Student: What surface of the target does the binder cover?

Tutor: A mostly helical patch of a DUF721 domain-containing protein from Bacteroidales. The binder is a nanobody, numbered sequentially along its chain. All structures and effects here come from a predictive model and may not reflect real binding.

Student: The target sequence is MEKREAKRLSEILPNVVGTVFGTDCQLRILESRAIEFWPEVIGSVAAAYTSDLKFVNGTLIVKVSSPILRHELFMQCAVLVEKLNKKVGEKVVLKILFR

The starting binder is EVQLVESGGGLVQAGDSLRLSCTASGRTLSLHIVAWFRQAPGKEREFVSVITFLDGRTDYADSVRGRFSISADSAKNTVYLQMNSLKPEDTAVYYCAVGSILGTYDPRTEAAYDHWGQGTQVTVSS

Modelled complex:
């Protein structure tokens, strides 16, 4: 009696189920950590001008109250993405949108 | 390259006022913090005050709060330190320093600043 046949693997599609539900939970955790690291990445002074951080499909959206600072952060977007992902330890941020 | 020139130092008596100036050249200040530090003979350089050029936020060391006032004139690319009610313990070389608003170090520490002036002597006699 082999309860390890394909049906058990299919039933425990933990790989598939884990991918769908586990990946979503992991992604939300990683996204939350990225947001927590934001002040560390841009510095506490600049962070005071940012708010309403949220993720939409791998894009971190950041409200910036100063147009001059918003432009500067936009110019550094690629570097900021790299720094955030390094802090999190996974590639969770695909790009940053400043509004 | 940014160059910082301090001026306005001198010899004054206790209770007097003095205004220091720090003018930046080679770069227009905007997304910057500008600070004053001072170093008395035989002591380590210590934080005095900082201003965020973008919106004029300020901070002060406890020893000078209420007596010193930092301000900025963006049109002249200049920061001022108004020093009132001077005491002999305020005697020091005063240094102007500039750093990035995007820096990650504490603005009260020297590590937050990339460029330093050569300093101006303030001497307060009793």
């Amino acid at each position: 009696m082999e309860k390890r046949e394909a049906k058990r693997l299919s039933e425990i599609l933990p790989n598939v189920v884990g991918t769908v539900f586990g990946t979503d939970c992991q992604l939300r955790i990683l996204e939350s950590r990225a947001i927590e690291f934001w002040p560390e990445v841009i510095g506490s002074v600049a962070a005071a001008y940012t708010s309403d951080l949220k993720f939409v499909n791998g894009t971190l959206i950041v409200k910036v109250s100063s147009p001059i600072l918003r432009h500067e952060l936009f110019m550094q977007c690629a570097v900021l993405v790299e720094k955030l992902n390094k802090k999190v330890g996974e590639k969770v941020v695909l790009k940053i949108l400043f509004r | 390259e940014v160059q910082l020139v301090e001026s306005g130092g001198g010899l004054v008596q206790a209770g007097d006022s003095l205004r220091l100036s720090c003018t930046a050249s080679g770069r227009t200040l905007s997304l910057h913090i500008v600070a004053w530090f001072r170093q008395a003979p035989g002591k380590e350089r210590e934080f005095v005050s900082v201003i965020t050029f973008l919106d004029g936020r300020t901070d002060y060391a406890d020893s000078v709060r209420g007596r010193f006032s930092i301000s900025a004139d963006s049109a002249k690319n200049t920061v001022y330190l108004q020093m009132n009610s001077l005491k002999p313990e305020d005697t020091a070389v005063y240094y102007c320093a500039v750093g990035s608003i995007l820096g990650t170090y504490d603005p009260r520490t020297e590590a937050a600043y990339d460029h330093w002036g050569q300093g101006t002597q303030v001497t307060v006699s009793s």

With the binder's threonine 52 changed to valine, does it become less sticky?

Tutor: No, it is predicted to become stickier. In CDR2, Thr52 only grazes the target's Val45 and Tyr49, whereas valine packs against both. Trading a hydroxyl for a methyl probably suits these greasy neighbours. This variant becomes the incumbent, the best design so far.

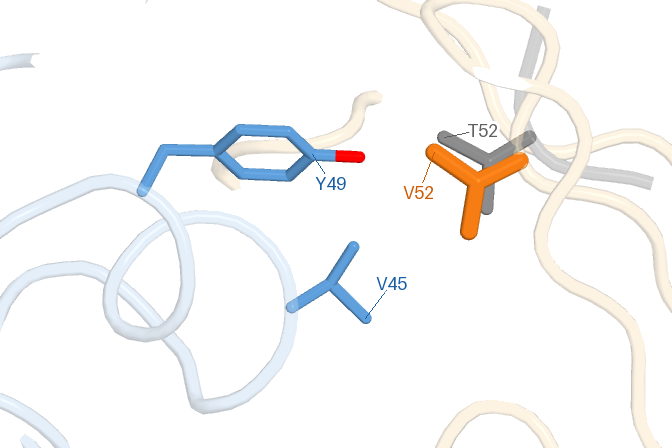
Threonine 52 to valine beside Val45 and Tyr49, with the old side chain gray, the new one orange and target residues blue. These views use one predicted model apiece and draw its polar contacts as dashes; a bond that most other predictions lack is treated as absent in the text.

Student: Would isoleucine 101 to valine make a stronger or weaker binder?

Tutor: Neither; the prediction is comparable. This CDR3 residue keeps its packing on the target's Val45 and Ala46 and its backbone hydrogen bond to Ala46. It loses Tyr49, apparently at little cost. The incumbent stays.

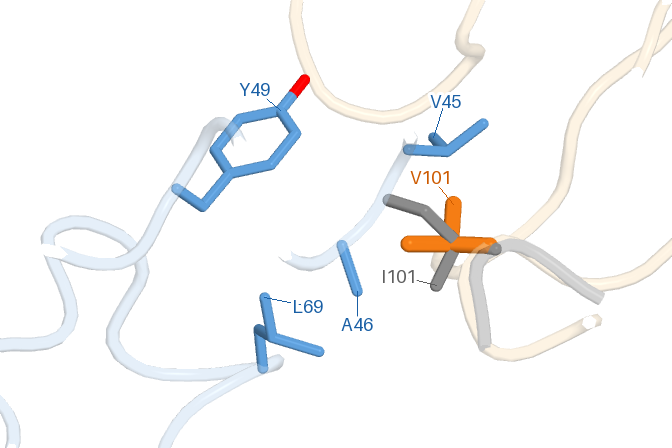
Isoleucine 101 to valine, with target Val45, Ala46, Tyr49 and Leu69.

Student: Is aspartate 55 to valine, together with glycine 103 to glutamine, an improvement?

Tutor: No, it is a large predicted step backward. In the incumbent, Asp55 of CDR2 packs against and hydrogen-bonds to the target's Tyr49, while Gly103 of CDR3 brushes its Ile42 and Gly43. Valine's side chain cannot make that bond, but the variant has no reliable modelled placement, and neither mutation can be singled out.

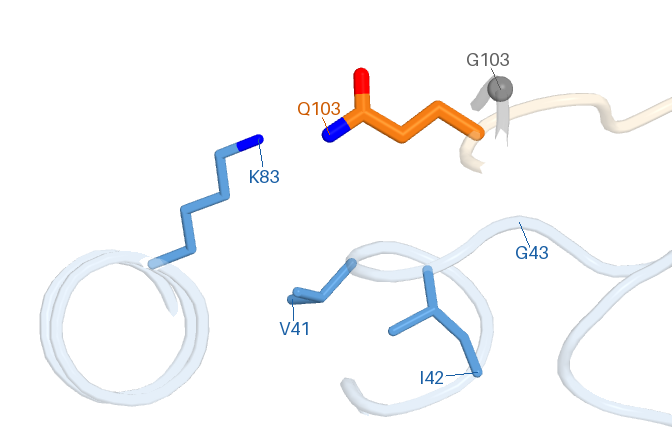
Glycine 103 to glutamine, with target Val41, Ile42, Gly43 and Lys83.

Student: What happens to affinity with aspartate 55 to leucine?

Tutor: Predicted affinity falls. Leucine rests against the target's Tyr49 and Ser66, but the hydrogen bond is gone. The binder also loses Val52's contact with Val45, Leu54's with Tyr49 and Ile101's backbone bond to Ala46. The aspartate may help position the wider interface.

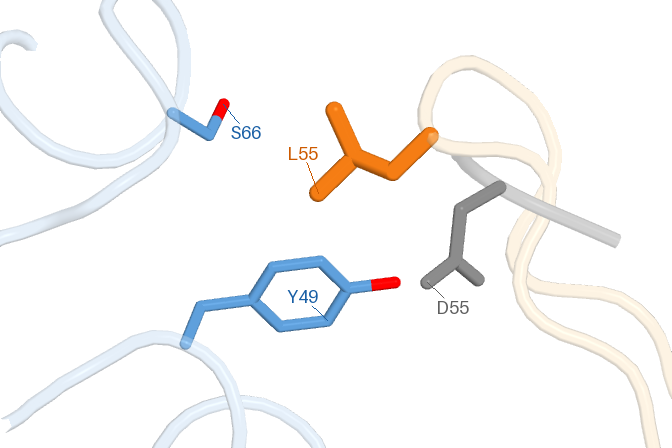
Aspartate 55 to leucine, with target Tyr49 and Ser66.

Student: Does leucine 31 to methionine leave affinity intact?

Tutor: No, computed affinity drops sharply. Leu31, in CDR1, nestles against the target's Ile68, Leu69 and Glu72. Methionine keeps only the first two, suggesting that a flexible, unbranched chain fits less well.

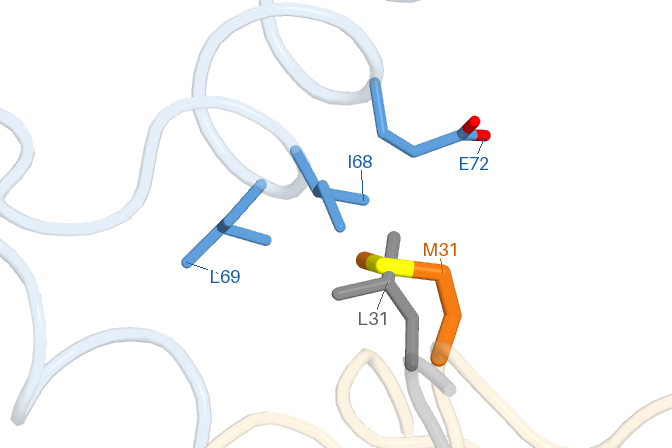
Leucine 31 to methionine, with target Ile68, Leu69 and Glu72.

Student: With leucine 31 to tryptophan, does the binder become less sticky?

Tutor: Yes, far less sticky in the prediction. The model cannot settle on a binding position. The double ring may be too bulky for leucine's spot against the target's Ile68, Leu69 and Glu72.

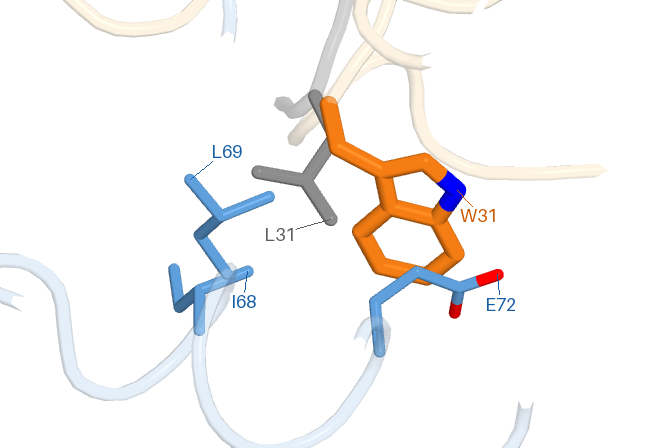
Leucine 31 to tryptophan, with target Ile68, Leu69 and Glu72.

Student: Would leucine 31 to phenylalanine plus leucine 54 to phenylalanine bind more strongly or more weakly?

Tutor: Much more weakly, the model predicts. Phe31 keeps leucine's partners, and Phe54 in CDR2 reaches beyond the target's Tyr49 to Ser66 and Ile68. But the binder's Val52, Ile101 and Leu102 lose their packing on Val45, Tyr49 and Leu69, respectively. One or both rings may push the loops out of place.

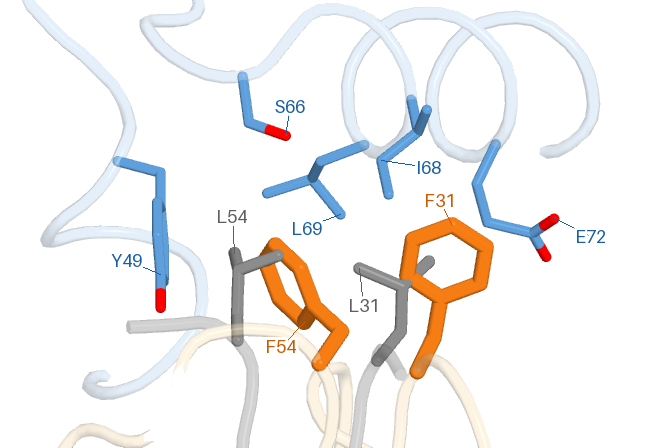
Leucine 31 to phenylalanine and leucine 54 to phenylalanine, with target Tyr49, Ser66, Ile68, Leu69 and Glu72.

Student: Does leucine 54 to methionine, with arginine 57 to lysine, improve on the incumbent?

Tutor: Yes, it is a predicted improvement. Met54 keeps the target's Tyr49 and adds Ser66. Nearby in CDR2, Arg57 packs on and hydrogen-bonds to Tyr49, which lysine only skims. Binder Val52 slips off Val45 and Ile101 off Tyr49, but CDR3 gains backbone hydrogen bonds, from Gly103 to the target's Ile42 and from Thr104 to its Ser44 and Val45. That reseating may explain the gain, though neither mutation can take sole credit. Both join Val52 in the new incumbent.

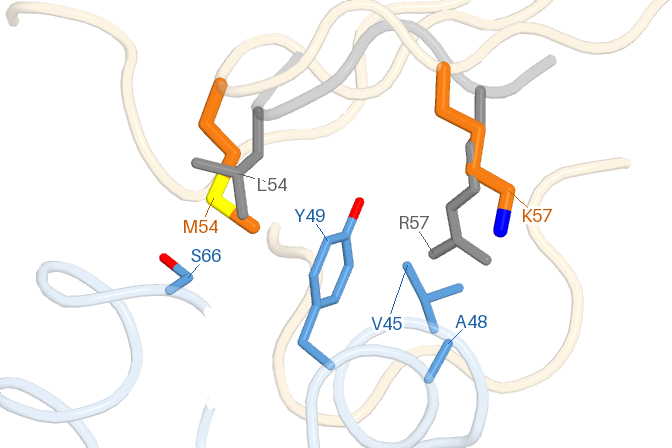
Leucine 54 to methionine and arginine 57 to lysine, with target Val45, Ala48, Tyr49 and Ser66.

Student: What does isoleucine 101 to phenylalanine do to affinity?

Tutor: Modelled affinity falls steeply. The ring retains the target's Val45 and Ala46 and adds Tyr49 and Leu69, yet Ile101's site seems to prefer something compact. Touching more need not mean fitting better.

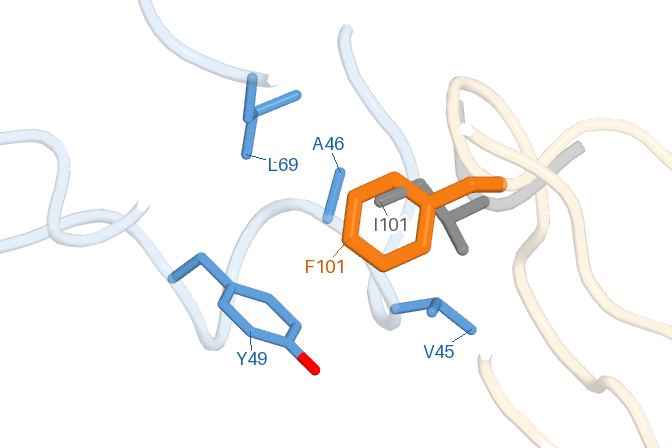
Isoleucine 101 to phenylalanine, with target Val45, Ala46, Tyr49 and Leu69.

Student: Does leucine 31 to phenylalanine, on its own, leave affinity intact?

Tutor: No, a large drop is predicted. The ring holds the target's Ile68 and Glu72 but loses Leu69. New contacts from binder Ile101 to Tyr49 and Leu102 to Leu73 do not compensate. Together with methionine and tryptophan, this suggests the site needs leucine's particular shape.

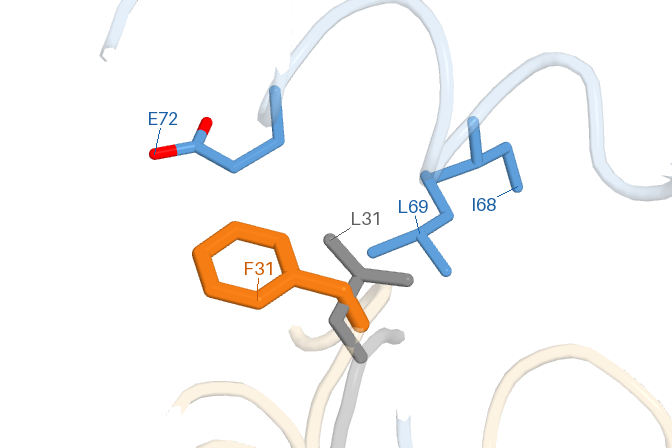
Leucine 31 to phenylalanine, with target Ile68, Leu69 and Glu72.

Student: With aspartate 55 to alanine, is the binder less sticky?

Tutor: Yes, it is expected to be much less sticky. Alanine still lies against the target's Tyr49 but cannot hydrogen-bond to it. As with leucine here, nonpolar contact seems a poor substitute for that bond.

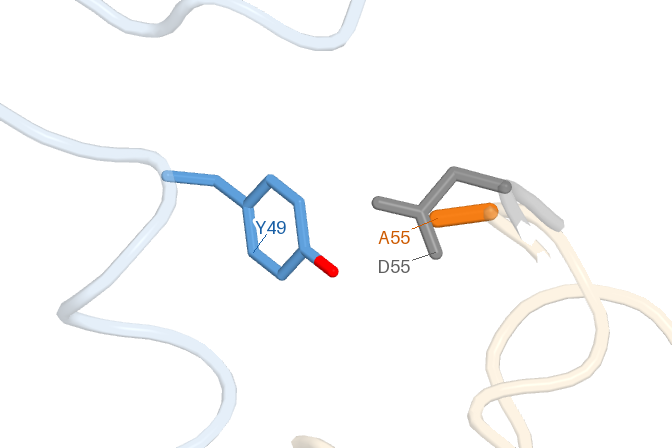
Aspartate 55 to alanine, with target Tyr49.

Student: Would you call leucine 102 to glycine stronger or weaker?

Tutor: Far weaker, by prediction, with no dependable bound arrangement. Leu102 in CDR3 leans on the target's Leu69. Glycine removes that hydrophobic side chain and may also loosen the loop.

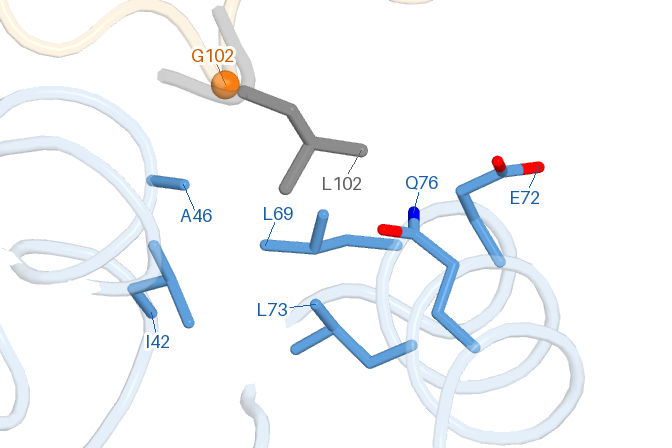
Leucine 102 to glycine, with target Ile42, Ala46, Leu69, Glu72, Leu73 and Gln76.

Student: Is lysine 57 to valine, with isoleucine 101 to alanine, an improvement?

Tutor: No, the model makes it a major step backward and cannot place the binder reliably. Lys57 only brushes the target's Tyr49, while Ile101 covers its Val45 and Ala46. Shrinking that cover is a plausible cause, but the two effects cannot be separated.

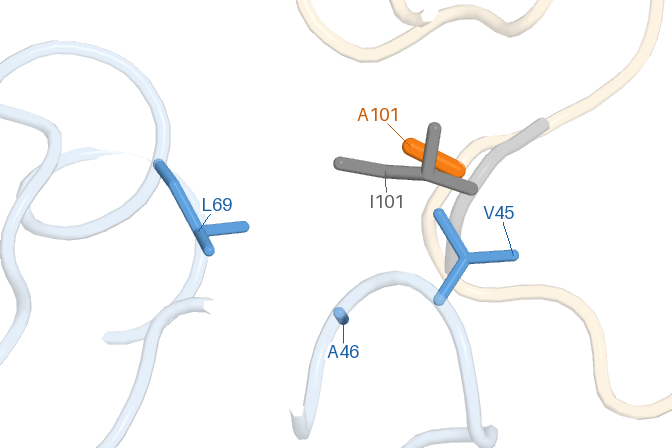
Isoleucine 101 to alanine, with target Val45, Ala46 and Leu69.

Student: What happens to affinity with proline 107 to tyrosine?

Tutor: Predicted affinity holds steady. Pro107 in CDR3 sits against the target's Val45, which tyrosine hardly reaches, so this contact looks dispensable. The incumbent keeps its proline.

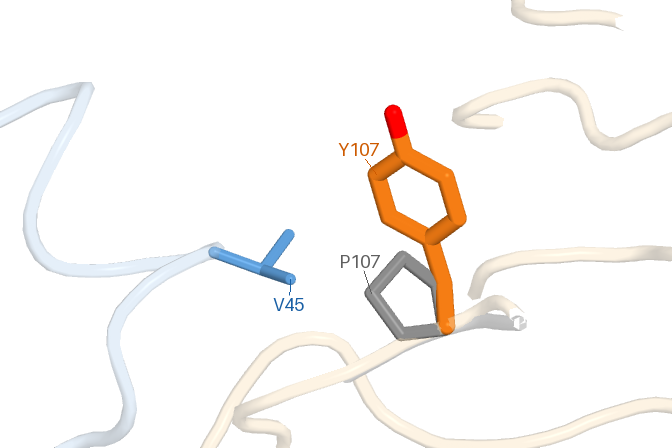
Proline 107 to tyrosine, with target Val45.

Student: Does aspartate 55 to glycine, combined with threonine 104 to valine, leave affinity intact?

Tutor: No, computed affinity drops. Val104 preserves threonine's backbone bonds to the target's Ser44 and Val45, and its packing on Val45. Gly55 loses the hydrogen bond and most contact with Tyr49, and binder Leu102 leaves the target's Leu69. Earlier variants make position 55 the likelier cause, though this pair cannot prove it.

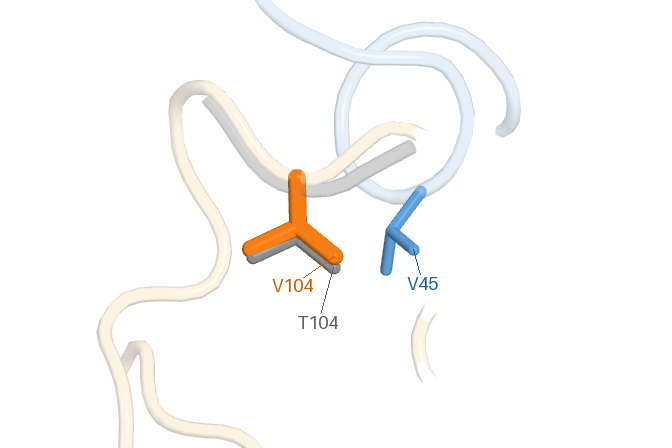
Threonine 104 to valine, with target Val45.

Student: With glycine 103 to serine, does the binder become less sticky?

Tutor: No, it is predicted to be stickier. Serine only lightly touches the target's Ile42, Gly43 and Ser44, and glycine's backbone bond to Ile42 disappears. Binder Thr104 loses its backbone bonds too, and Leu102 leaves Leu69, while Lys57 settles onto Tyr49. Serine might stiffen the loop, but the contacts do not explain the gain. It becomes the incumbent.

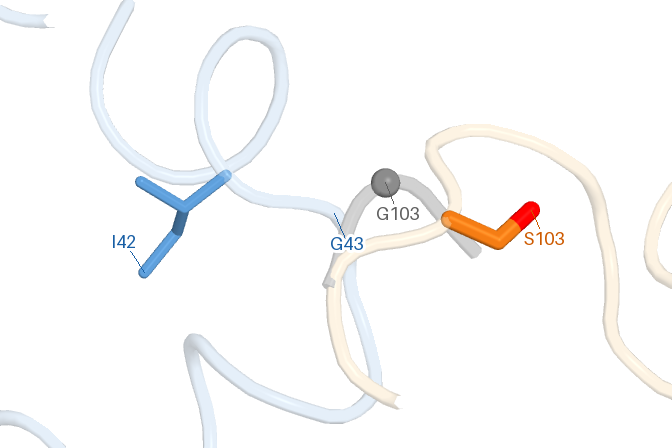
Glycine 103 to serine, with target Ile42 and Gly43.

Student: Which design is best overall?

Tutor: That one, combining threonine 52 to valine, leucine 54 to methionine, arginine 57 to lysine and glycine 103 to serine. It is predicted to bind far better than the start, with a confidently modelled interface.

Its sequence is EVQLVESGGGLVQAGDSLRLSCTASGRTLSLHIVAWFRQAPGKEREFVSVIVFMDGKTDYADSVRGRFSISADSAKNTVYLQMNSLKPEDTAVYYCAVGSILSTYDPRTEAAYDHWGQGTQVTVSS

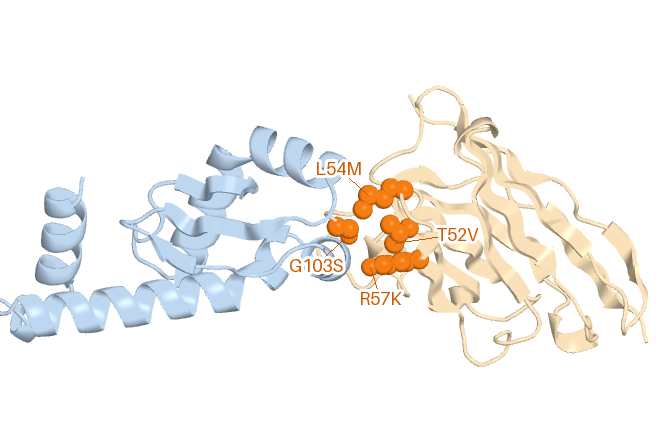
The whole final complex, with the target pale blue, the binder pale orange and the changed side chains as orange spheres.

Student: So what does this target want from a binder?

Tutor: The predictions favor close-fitting aliphatic side chains and a well-placed polar one. Binder position 31 wants leucine against the target's Ile68, Leu69 and Glu72. Position 55 wants aspartate, hydrogen-bonded to the target's Tyr49, with the binder's Met54 and Lys57 packed alongside. Position 101 wants isoleucine or valine over the target's Val45 and Ala46, with a backbone bond to Ala46. Position 102 appears to need a hydrophobic side chain, and its leucine ends up on the target's Leu73.

Valine is favored over threonine at binder position 52 and serine over glycine at 103, while 107 accepts proline or tyrosine. The predictions argue against methionine or aromatic rings at 31, phenylalanine at 101, nonpolar replacements at 55 and glycine at 102.